# Designing a minibinder for a putative pyruvate, phosphate dikinase regulatory protein

A tyrosine, with its flat ring and hydrogen-bonding hydroxyl, stands among other aromatic residues on a helical stretch of the target, a putative pyruvate, phosphate dikinase regulatory protein from Chloroflexota. All structures and outcomes here come from a prediction model, not measurement, and real binding may differ.

Target sequence: MASMAEAAPEQPIQPVYIVSGGVGASGELLTRTVLAQFAGIHAPVTVWPYTHEPGQVQEVVARAAQENALIVHTLVKPDLRRQLIDEAAAAQITSVDLVGPLMDQLTAVLQAEPLGQPGRYRTLFNSYFKRVEAIEFAVNHDDGKRVEDLIRAEIVLLGVSRVGKTPLSIYLSLQGWKVANIPLVSEVPLPAELADVPRERIVGLTIEPQQLLLHRRHRQRHLGIAEGAYADRQAIVEEIRAANHLFYSAGYAVVDITDKPIETSSEEVIAAVTRRLAAEVAL

Starting binder, 91 residues: MKKELREEIEEKLEELDELIDNSDDDDTEEEVERAFKVIDELIEALRKMLGSDHPDGDSPSIMYIAKVLRRKIRRFFKFVFDFDDDDDDDI

Computed backbone of the complex, before any changes:
Amino acid sequence: MASMAEAAPEQPIQPVYIVSGGVGASGELLTRTVLAQFAGIHAPVTVWPYTHEPGQVQEVVARAAQENALIVHTLVKPDLRRQLIDEAAAAQITSVDLVGPLMDQLTAVLQAEPLGQPGRYRTLFNSYFKRVEAIEFAVNHDDGKRVEDLIRAEIVLLGVSRVGKTPLSIYLSLQGWKVANIPLVSEVPLPAELADVPRERIVGLTIEPQQLLLHRRHRQRHLGIAEGAYADRQAIVEEIRAANHLFYSAGYAVVDITDKPIETSSEEVIAAVTRRLAAEVAL
Amino acid sequence: MKKELREEIEEKLEELDELIDNSDDDDTEEEVERAFKVIDELIEALRKMLGSDHPDGDSPSIMYIAKVLRRKIRRFFKFVFDFDDDDDDDI
Repeated sequence: MASMAEAAPEQPIQPVYIVSGGVGASGELLTRTVLAQFAGIHAPVTVWPYTHEPGQVQEVVARAAQENALIVHTLVKPDLRRQLIDEAAAAQITSVDLVGPLMDQLTAVLQAEPLGQPGRYRTLFNSYFKRVEAIEFAVNHDDGKRVEDLIRAEIVLLGVSRVGKTPLSIYLSLQGWKVANIPLVSEVPLPAELADVPRERIVGLTIEPQQLLLHRRHRQRHLGIAEGAYADRQAIVEEIRAANHLFYSAGYAVVDITDKPIETSSEEVIAAVTRRLAAEVAL
Repeated sequence: MKKELREEIEEKLEELDELIDNSDDDDTEEEVERAFKVIDELIEALRKMLGSDHPDGDSPSIMYIAKVLRRKIRRFFKFVFDFDDDDDDDI
């Protein structure tokens, strides 16, 4: 028997199908550019444009199986892309995904959801990735830390010791908000970086003096702190009054957390921030 | 009770660790979906813990749990998506 593979001048050439939800121009151009690297090869290229429905995918795969074609696709809708990959594999047709790998990398890098929404895992990734970033931000910006990038905060909480800044900032971060909190301490100026934050993002937390007194006395006994102005009723009243004066004179939104569940305080903070931003855009 | 919620969180953190440690190249979609459900349960348990307490009474415990949750979720993403978090600081 003669050798199985003598140097035939041209091997049988698989047709190439370009499958696109649009006109297919980008996929066709890239495919023809790559084909040009293969001297003497003239693979037929057929474009399957406007592929929007599962039935169209079924037809393309069936035709590719009949003609032993290679499929190159630029589908952005995750369901259609998955269907094409799965059906091509079941039909033993090679398929090349030009969009999915790039979309996956850009989704991770940009931390943004594409309009075509990738598969189930990518959607879940984006949801949790935003929460992880928000939690990390809140941890790093707790109690006035890392003021150098305070401008990145979507919400800045101001408040006196034991008003509830830290639990509220973590609660908001679980909802995906980048939150910083900054303590109000007598005779300590606010960070200069706060002036760079849009006023609409800044929320002052206030509380009735009696409730703050109870919180501070509980903390004082728990930690064994000596008595002093920290848990003194008159000093607390003056401290809260000074904080409220600061909030109102600076034009910050104010949320009163007295006797509120954290869910309610959170909703009021979000409403204050989003309402003020919406008012600026409304015209 | 806060103590019961903390124990629930610790159990779910261990379950997530087991899913990550048993994860390899042959992970099924079912195992990945279970890990995401555990993450949802952790977030909800932490939310309940925050809702049941004084604002600053357990700030160190809450902060510790938030740090651990962040780290474990990032480890999980590294396994599932082959994502290298060291790239965040590259040049």

Each candidate mutates the current lead, the best binder so far, and is compared with it.

## Alanine in place of Phe36, serine in place of Gly51

Q: Are these mutations predicted to make the binder less effective?

A: No, more effective. The starting design has no reliable placement, but this candidate settles onto the target. In binder helix 2, Ala36 rests against target Leu124 and Tyr128, its backbone hydrogen-bonding to the tyrosine, while Ser51 hydrogen-bonds to target Glu263. Either mutation could be responsible. This becomes the current lead.

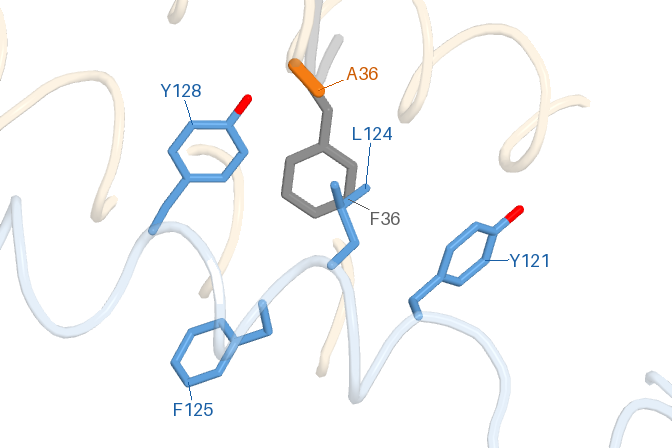
Alanine (orange) in place of Phe36 (gray), with target Tyr121, Leu124, Phe125 and Tyr128 in blue. The close-ups each come from a single predicted structure, whose polar contacts are dashed; only those that persist from model to model count as bonds in the text.

## Valine in place of Ile73, tyrosine in place of Arg74

Q: Up, down or flat: where does predicted binding go?

A: Down. In binder helix 3, Val73 keeps the contact with target Val132, but Tyr74 trades a salt bridge to target Glu136 for packing against target Phe129. The binder shifts and its Arg70 takes over the bridge, apparently without making up the loss.

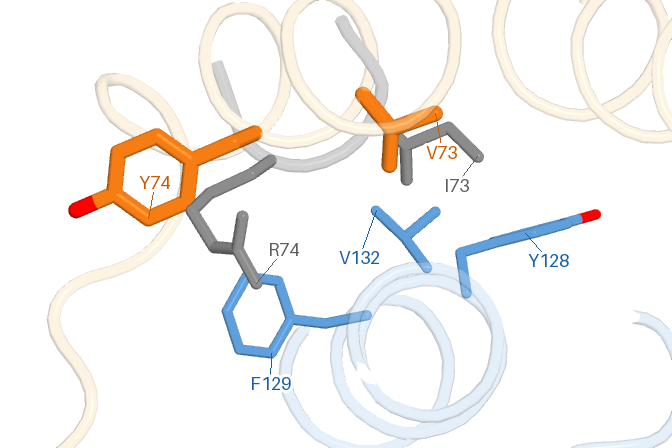
Tyrosine in place of Arg74 and valine in place of Ile73, with target Tyr128, Phe129 and Val132.

## Glutamate in place of Ile43, arginine in place of Leu50

Q: What is your best estimate: does this pair strengthen, weaken or preserve binding?

A: It greatly weakens it, by this prediction, and no dependable pose remains. In the lead, Ile43 lies against target Leu174, and Leu50 against target Pro167, Ile170 and Tyr171. Charges are probably costly to bury on this greasy surface.

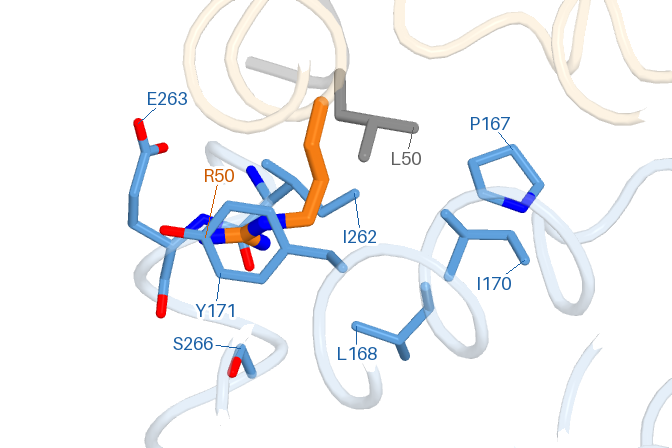
Arginine in place of Leu50, laid onto the earlier pose, with target Pro167, Ile170 and Tyr171.

## Isoleucine in place of Thr28, arginine in place of Glu29

Q: Is this a predicted gain of affinity?

A: No, predicted affinity falls, and the placement becomes uncertain. The lead's loop residue Thr28 only grazes target Arg120 and Tyr121, while Glu29 packs against that tyrosine and makes a backbone hydrogen bond to it. A positive charge so near target Arg120 may be unwelcome.

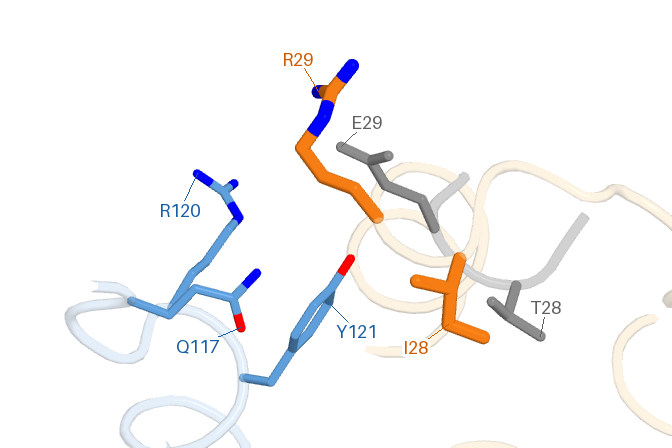
Arginine in place of Glu29 and isoleucine in place of Thr28, with target Gln117, Arg120 and Tyr121.

## Phenylalanine in place of Ala36, methionine in place of Ile62

Q: Should we expect a less effective binder?

A: Yes, the model finds it less effective. Phe36 retains alanine's contacts with target Leu124 and Tyr128, so the ring itself does not prevent docking. Met62 only brushes target Ile170, where isoleucine sits snugly, and that looser fit may explain the decline.

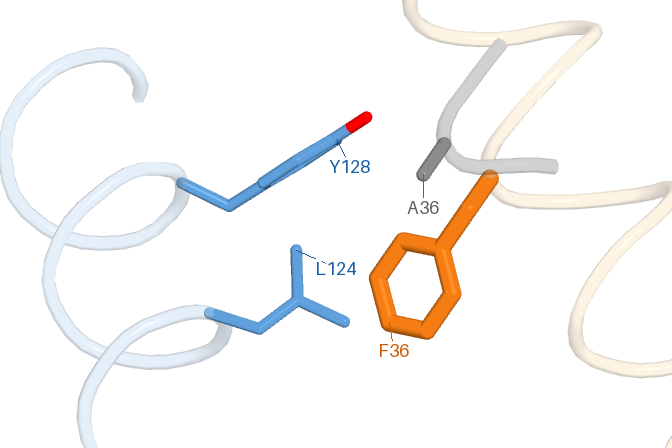
Phenylalanine in place of Ala36, with target Leu124 and Tyr128.

## Serine in place of Ile43, asparagine in place of Asp56

Q: Does modelled binding go up, go down or stay flat?

A: Far down, with no reliable pose. Serine offers little nonpolar surface to cover target Leu174 as Ile43 does. The lead's loop residue Asp56 touches target His215 and forms a salt bridge with target Arg162, which neutral asparagine cannot do. Either loss could matter.

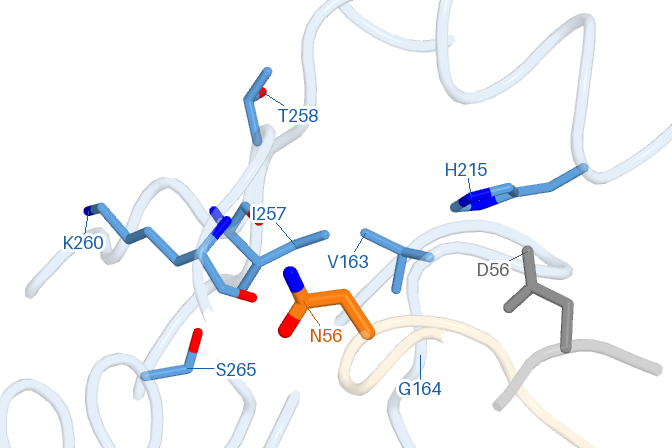
Asparagine in place of Asp56, laid onto the earlier pose, with target Val163, Gly164 and His215.

## Glycine in place of Ala36, phenylalanine in place of Leu50, leucine in place of Phe83

Q: Would you estimate stronger, weaker or preserved binding?

A: Much weaker, by this prediction, and the model cannot place the binder. The lead's contacts with target Tyr128 (Ala36), Ile170 (Leu50) and Phe125 (Phe83) are all disturbed at once. Glycine may loosen helix 2, and a ring may fit poorly in leucine's space.

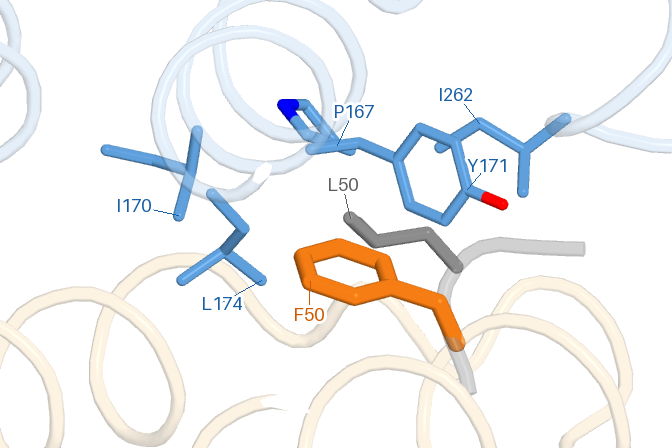
Phenylalanine in place of Leu50, with target Pro167, Ile170, Tyr171 and Leu174.

## Isoleucine in place of Glu29, histidine in place of Arg70

Q: Does this pair bring a computed gain of affinity?

A: No, a large computed loss, leaving no trustworthy pose. In the lead, Glu29 meets target Tyr121 and Arg70 leans on target Glu136. Both earlier and here, replacing Glu29 accompanies a lost pose, hinting that its acid matters, though it never changes alone.

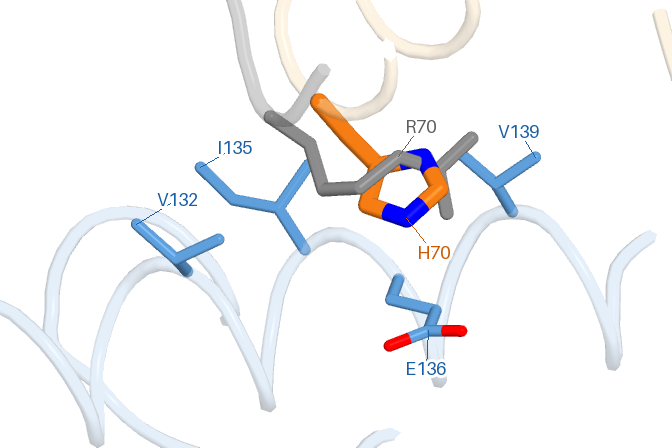
Histidine in place of Arg70, with target Val132, Ile135, Glu136 and Val139.

## Glutamine in place of Gly57, tryptophan in place of Ser59, tryptophan in place of Phe81

Q: Does the model rate this binder less effective?

A: Yes, less effective. Position 57 swaps a glancing contact with target Arg162 for one with His218. Trp59 reaches target Pro167 as well as Thr166, but Trp81 merely skims target Phe125, whereas phenylalanine rests on both it and Tyr121. The binder shifts and its Ala66 leaves target Ile170, suggesting that the added bulk spoils the fit.

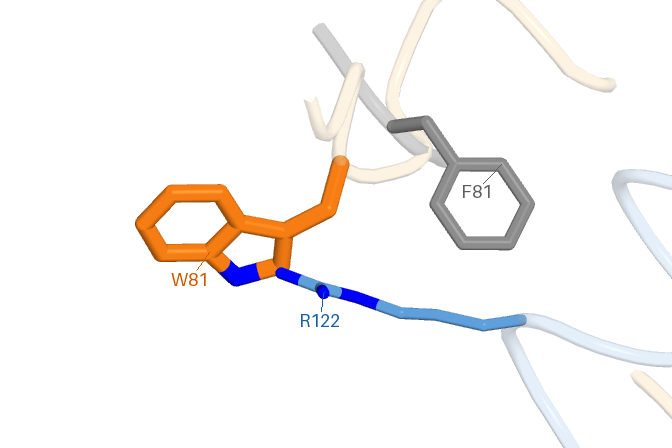
Tryptophan in place of Phe81, with the old binder laid onto the new pose and target Arg122 drawn.

## Glutamate in place of Ile39, threonine in place of Asp40

Q: Up, down or flat for predicted binding?

A: Sharply down, and the pose is unresolved. Both original residues press against target Tyr128, and Asp40 also hydrogen-bonds to it and pairs with target Arg131. Putting a charge against the ring while removing the neighbouring salt bridge plausibly undoes this patch.

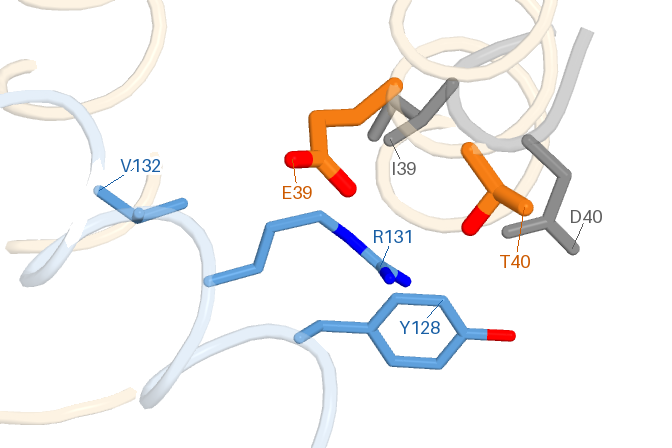
Threonine in place of Asp40 and glutamate in place of Ile39, with target Tyr128, Arg131 and Val132.

## Arginine in place of Met63, arginine in place of Lys67, phenylalanine in place of Asp90

Q: By your estimate, is binding strengthened, weakened or preserved?

A: Weakened, the model predicts. Arg63 gains a salt bridge to target Asp142 but gives up methionine's packing on target Val139 and Ile170. Arg67 stays on target Val139, and Phe90 finds no steady partner in place of aspartate's faint contacts. The binder shifts, losing its contact with target Leu174 through Ile43. The lost packing seems to outweigh the new charge pairing.

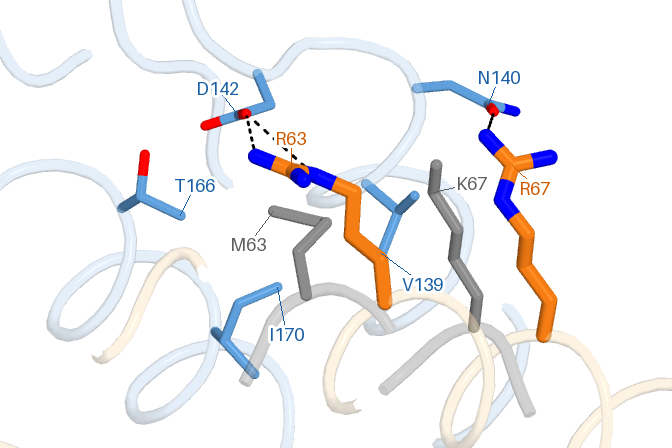
Arginine in place of both Met63 and Lys67, with target Val139, Asp142 and Ile170.

## Valine in place of Ile39, proline in place of Ala66

Q: Is a gain of affinity expected?

A: No, expected affinity drops, and the docking is uncertain. Valine has less reach than Ile39 toward target Tyr128. Proline probably distorts binder helix 3 just where Ala66 meets target Ile170.

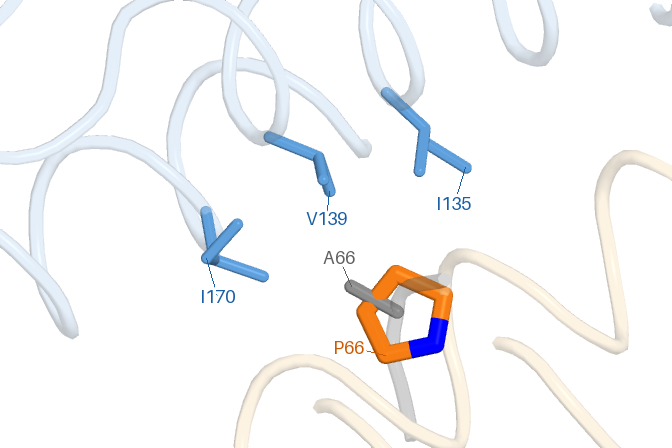
Proline in place of Ala66, with target Ile135, Val139 and Ile170.

## Arginine in place of Lys67, alanine in place of Arg70, methionine in place of Asp84

Q: Do these mutations lower the binder's predicted effectiveness?

A: No, it is predicted to be far more effective. Arg67 keeps target Val139 without lysine's close approach to the like-charged target Lys145. Position 70 moves from target Glu136 to Ile135, while position 84 has no steady contact before or after. The binder shifts, bringing its Met63 to target Thr166, Arg74 to target Val132 and Asp90 to target Ser20, though Phe81 and Phe83 lose aromatic contacts. Small alanine may let the helix seat better, but no mutation is isolated. This becomes the current lead.

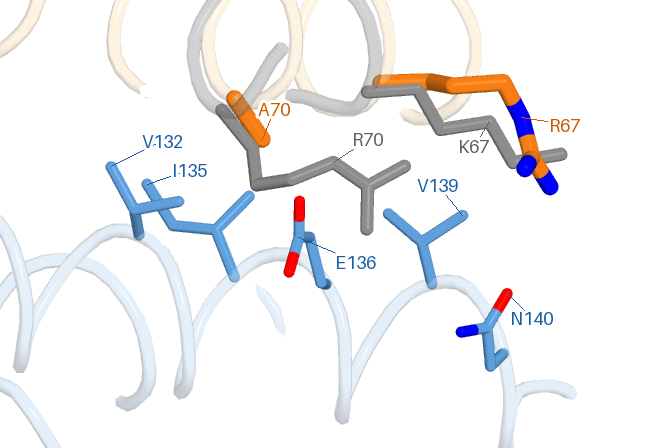
Alanine in place of Arg70 and arginine in place of Lys67, with target Ile135, Glu136 and Val139.

## Valine in place of Ile43, leucine in place of Phe77

Q: Which way does computed binding move: up, down or flat?

A: Up. Val43 no longer touches target Arg131 but, being nonpolar, still suits target Leu174. In helix 3, Leu77 keeps target Phe125 and Tyr128 and adds Phe129, perhaps nestling among the rings more easily than phenylalanine. Binder Met84 now reaches target Arg122. Both mutations join the current lead.

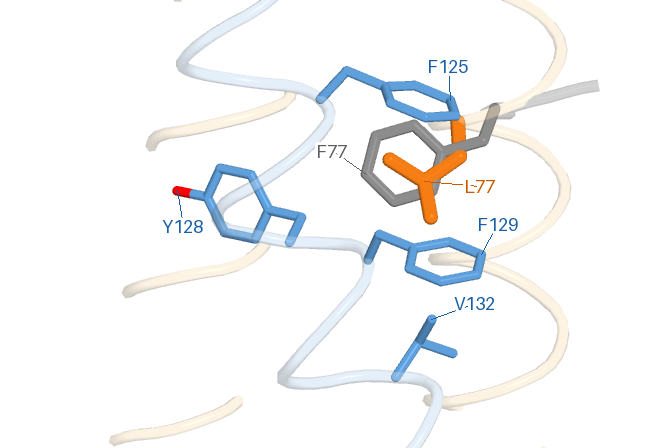
Leucine in place of Phe77, with target Phe125, Tyr128, Phe129 and Val132.

## Aspartate in place of Glu33, lysine in place of Arg47, phenylalanine in place of Leu77

Q: What is your estimate: stronger, weaker or unchanged binding?

A: Weaker, by this prediction. Asp33 preserves the salt bridge to target Arg120, and Lys47 keeps target Tyr171 while adding Leu174. Phe77 exchanges target Phe129 for Leu124, and binder Val80 and Met84 come away from target Phe125. This again suggests that leucine fits better, without proving it.

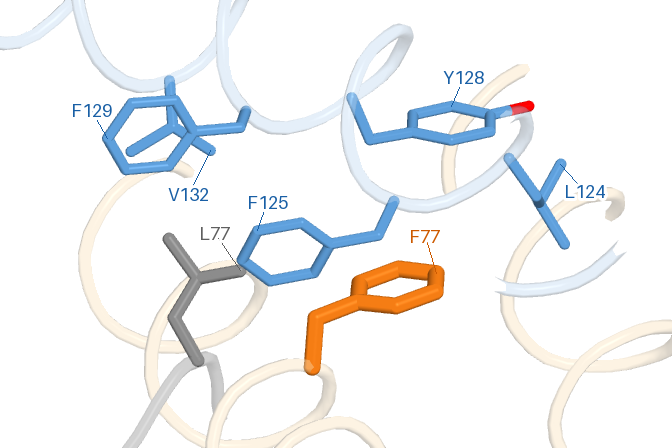
Phenylalanine in place of Leu77, with target Leu124, Phe125, Tyr128 and Phe129.

## Asparagine in place of Ser59, tryptophan in place of Phe76

Q: Are these predicted gain-of-affinity mutations?

A: Yes, predicted affinity improves. Asn59 rests on target Thr166, which serine only grazes. Trp76 meets target Leu124 and Tyr128 as phenylalanine does, possibly covering them more fully. Binder Pro55, Asp56 and Val80 gain contacts with target His215, His218 and Leu124, respectively. This becomes the current lead.

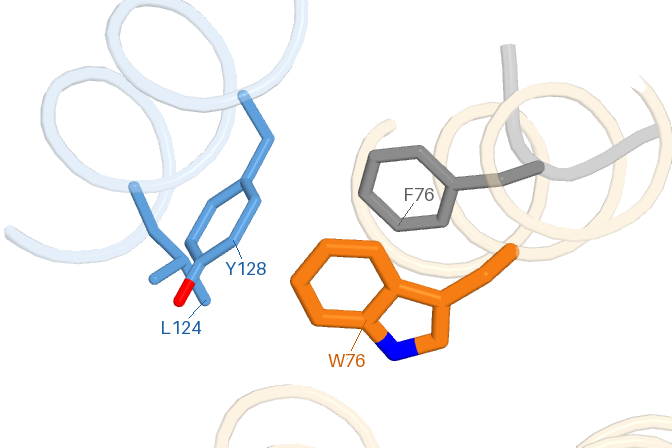
Tryptophan in place of Phe76, with target Leu124 and Tyr128.

## Glycine in place of Asp56, glutamate in place of Asp87

Q: Is the binder expected to become less effective?

A: No, about equally effective in the model. Gly56 keeps the backbone hydrogen bond to target Arg162 but loses the salt bridge and the contact with target His218. Binder Asp58 now pairs with target Arg162 and Arg219, perhaps compensating. Glu87 preserves hydrogen bonds to the backbone of target Arg120 and Tyr121. The current lead stays.

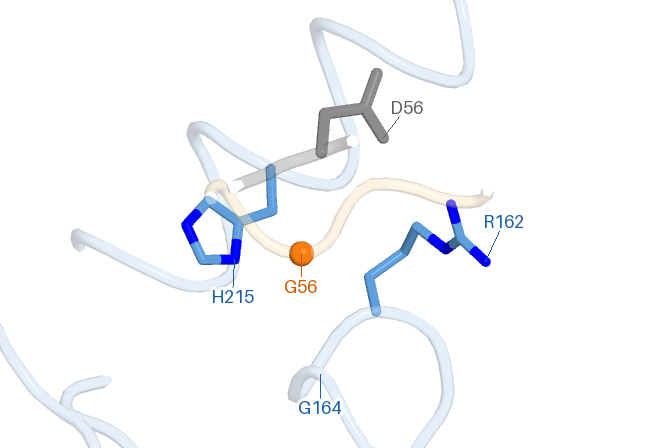
Glycine in place of Asp56, with target Arg162, Gly164 and His215.

## What this target wants from a binder

The best design is the lead that gains Asn59 and Trp76, and it also carries Ala36, Val43, Ser51, Arg67, Ala70, Leu77 and Met84. Its predicted binding is far better than the start's, with a confidently modelled interface.

Final binder: MKKELREEIEEKLEELDELIDNSDDDDTEEEVERAAKVIDELVEALRKMLSSDHPDGDNPSIMYIARVLARKIRRWLKFVFDFMDDDDDDI

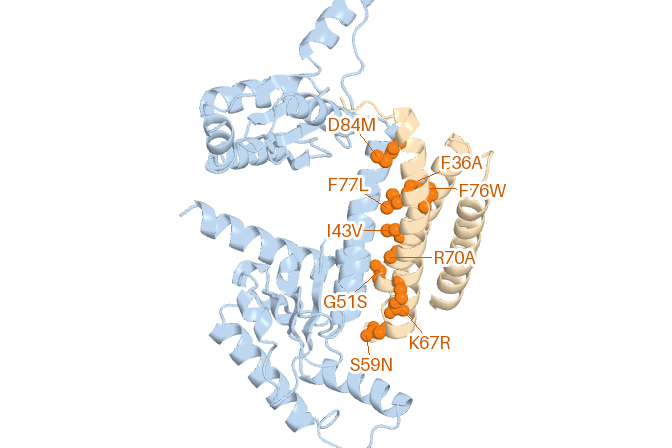
The final complex, with the target pale blue, the binder pale orange and side chains that differ from the start as orange spheres.

The predictions favor two binder helices covering two largely nonpolar patches. Around target Tyr128, Leu124 and Phe125, they favor small Ala36, aliphatic Ile39 and Leu77, and aromatic Trp76. Around target Ile170, Tyr171 and Leu174, they favor Val43, Leu50, Ile62, Met63 and Ala66. Between the patches, small Ala70 meets target Ile135.

Complementary polar groups complete the modelled interface. Binder Glu29 and Glu33 face target Arg120, Asp40 faces target Arg131, and an acid in the loop at 56 or 58 faces target Arg162. Binder Arg74 pairs with target Glu136, while Arg47 and Ser51 meet target Glu263.

Since mutations always come in groups, preferences at single positions remain inferences. The predictions argue against charges at binder positions 39, 43, 50 and 63, against removing the acids at 29 and 40, and against glycine at 36 or proline at 66, both within helices.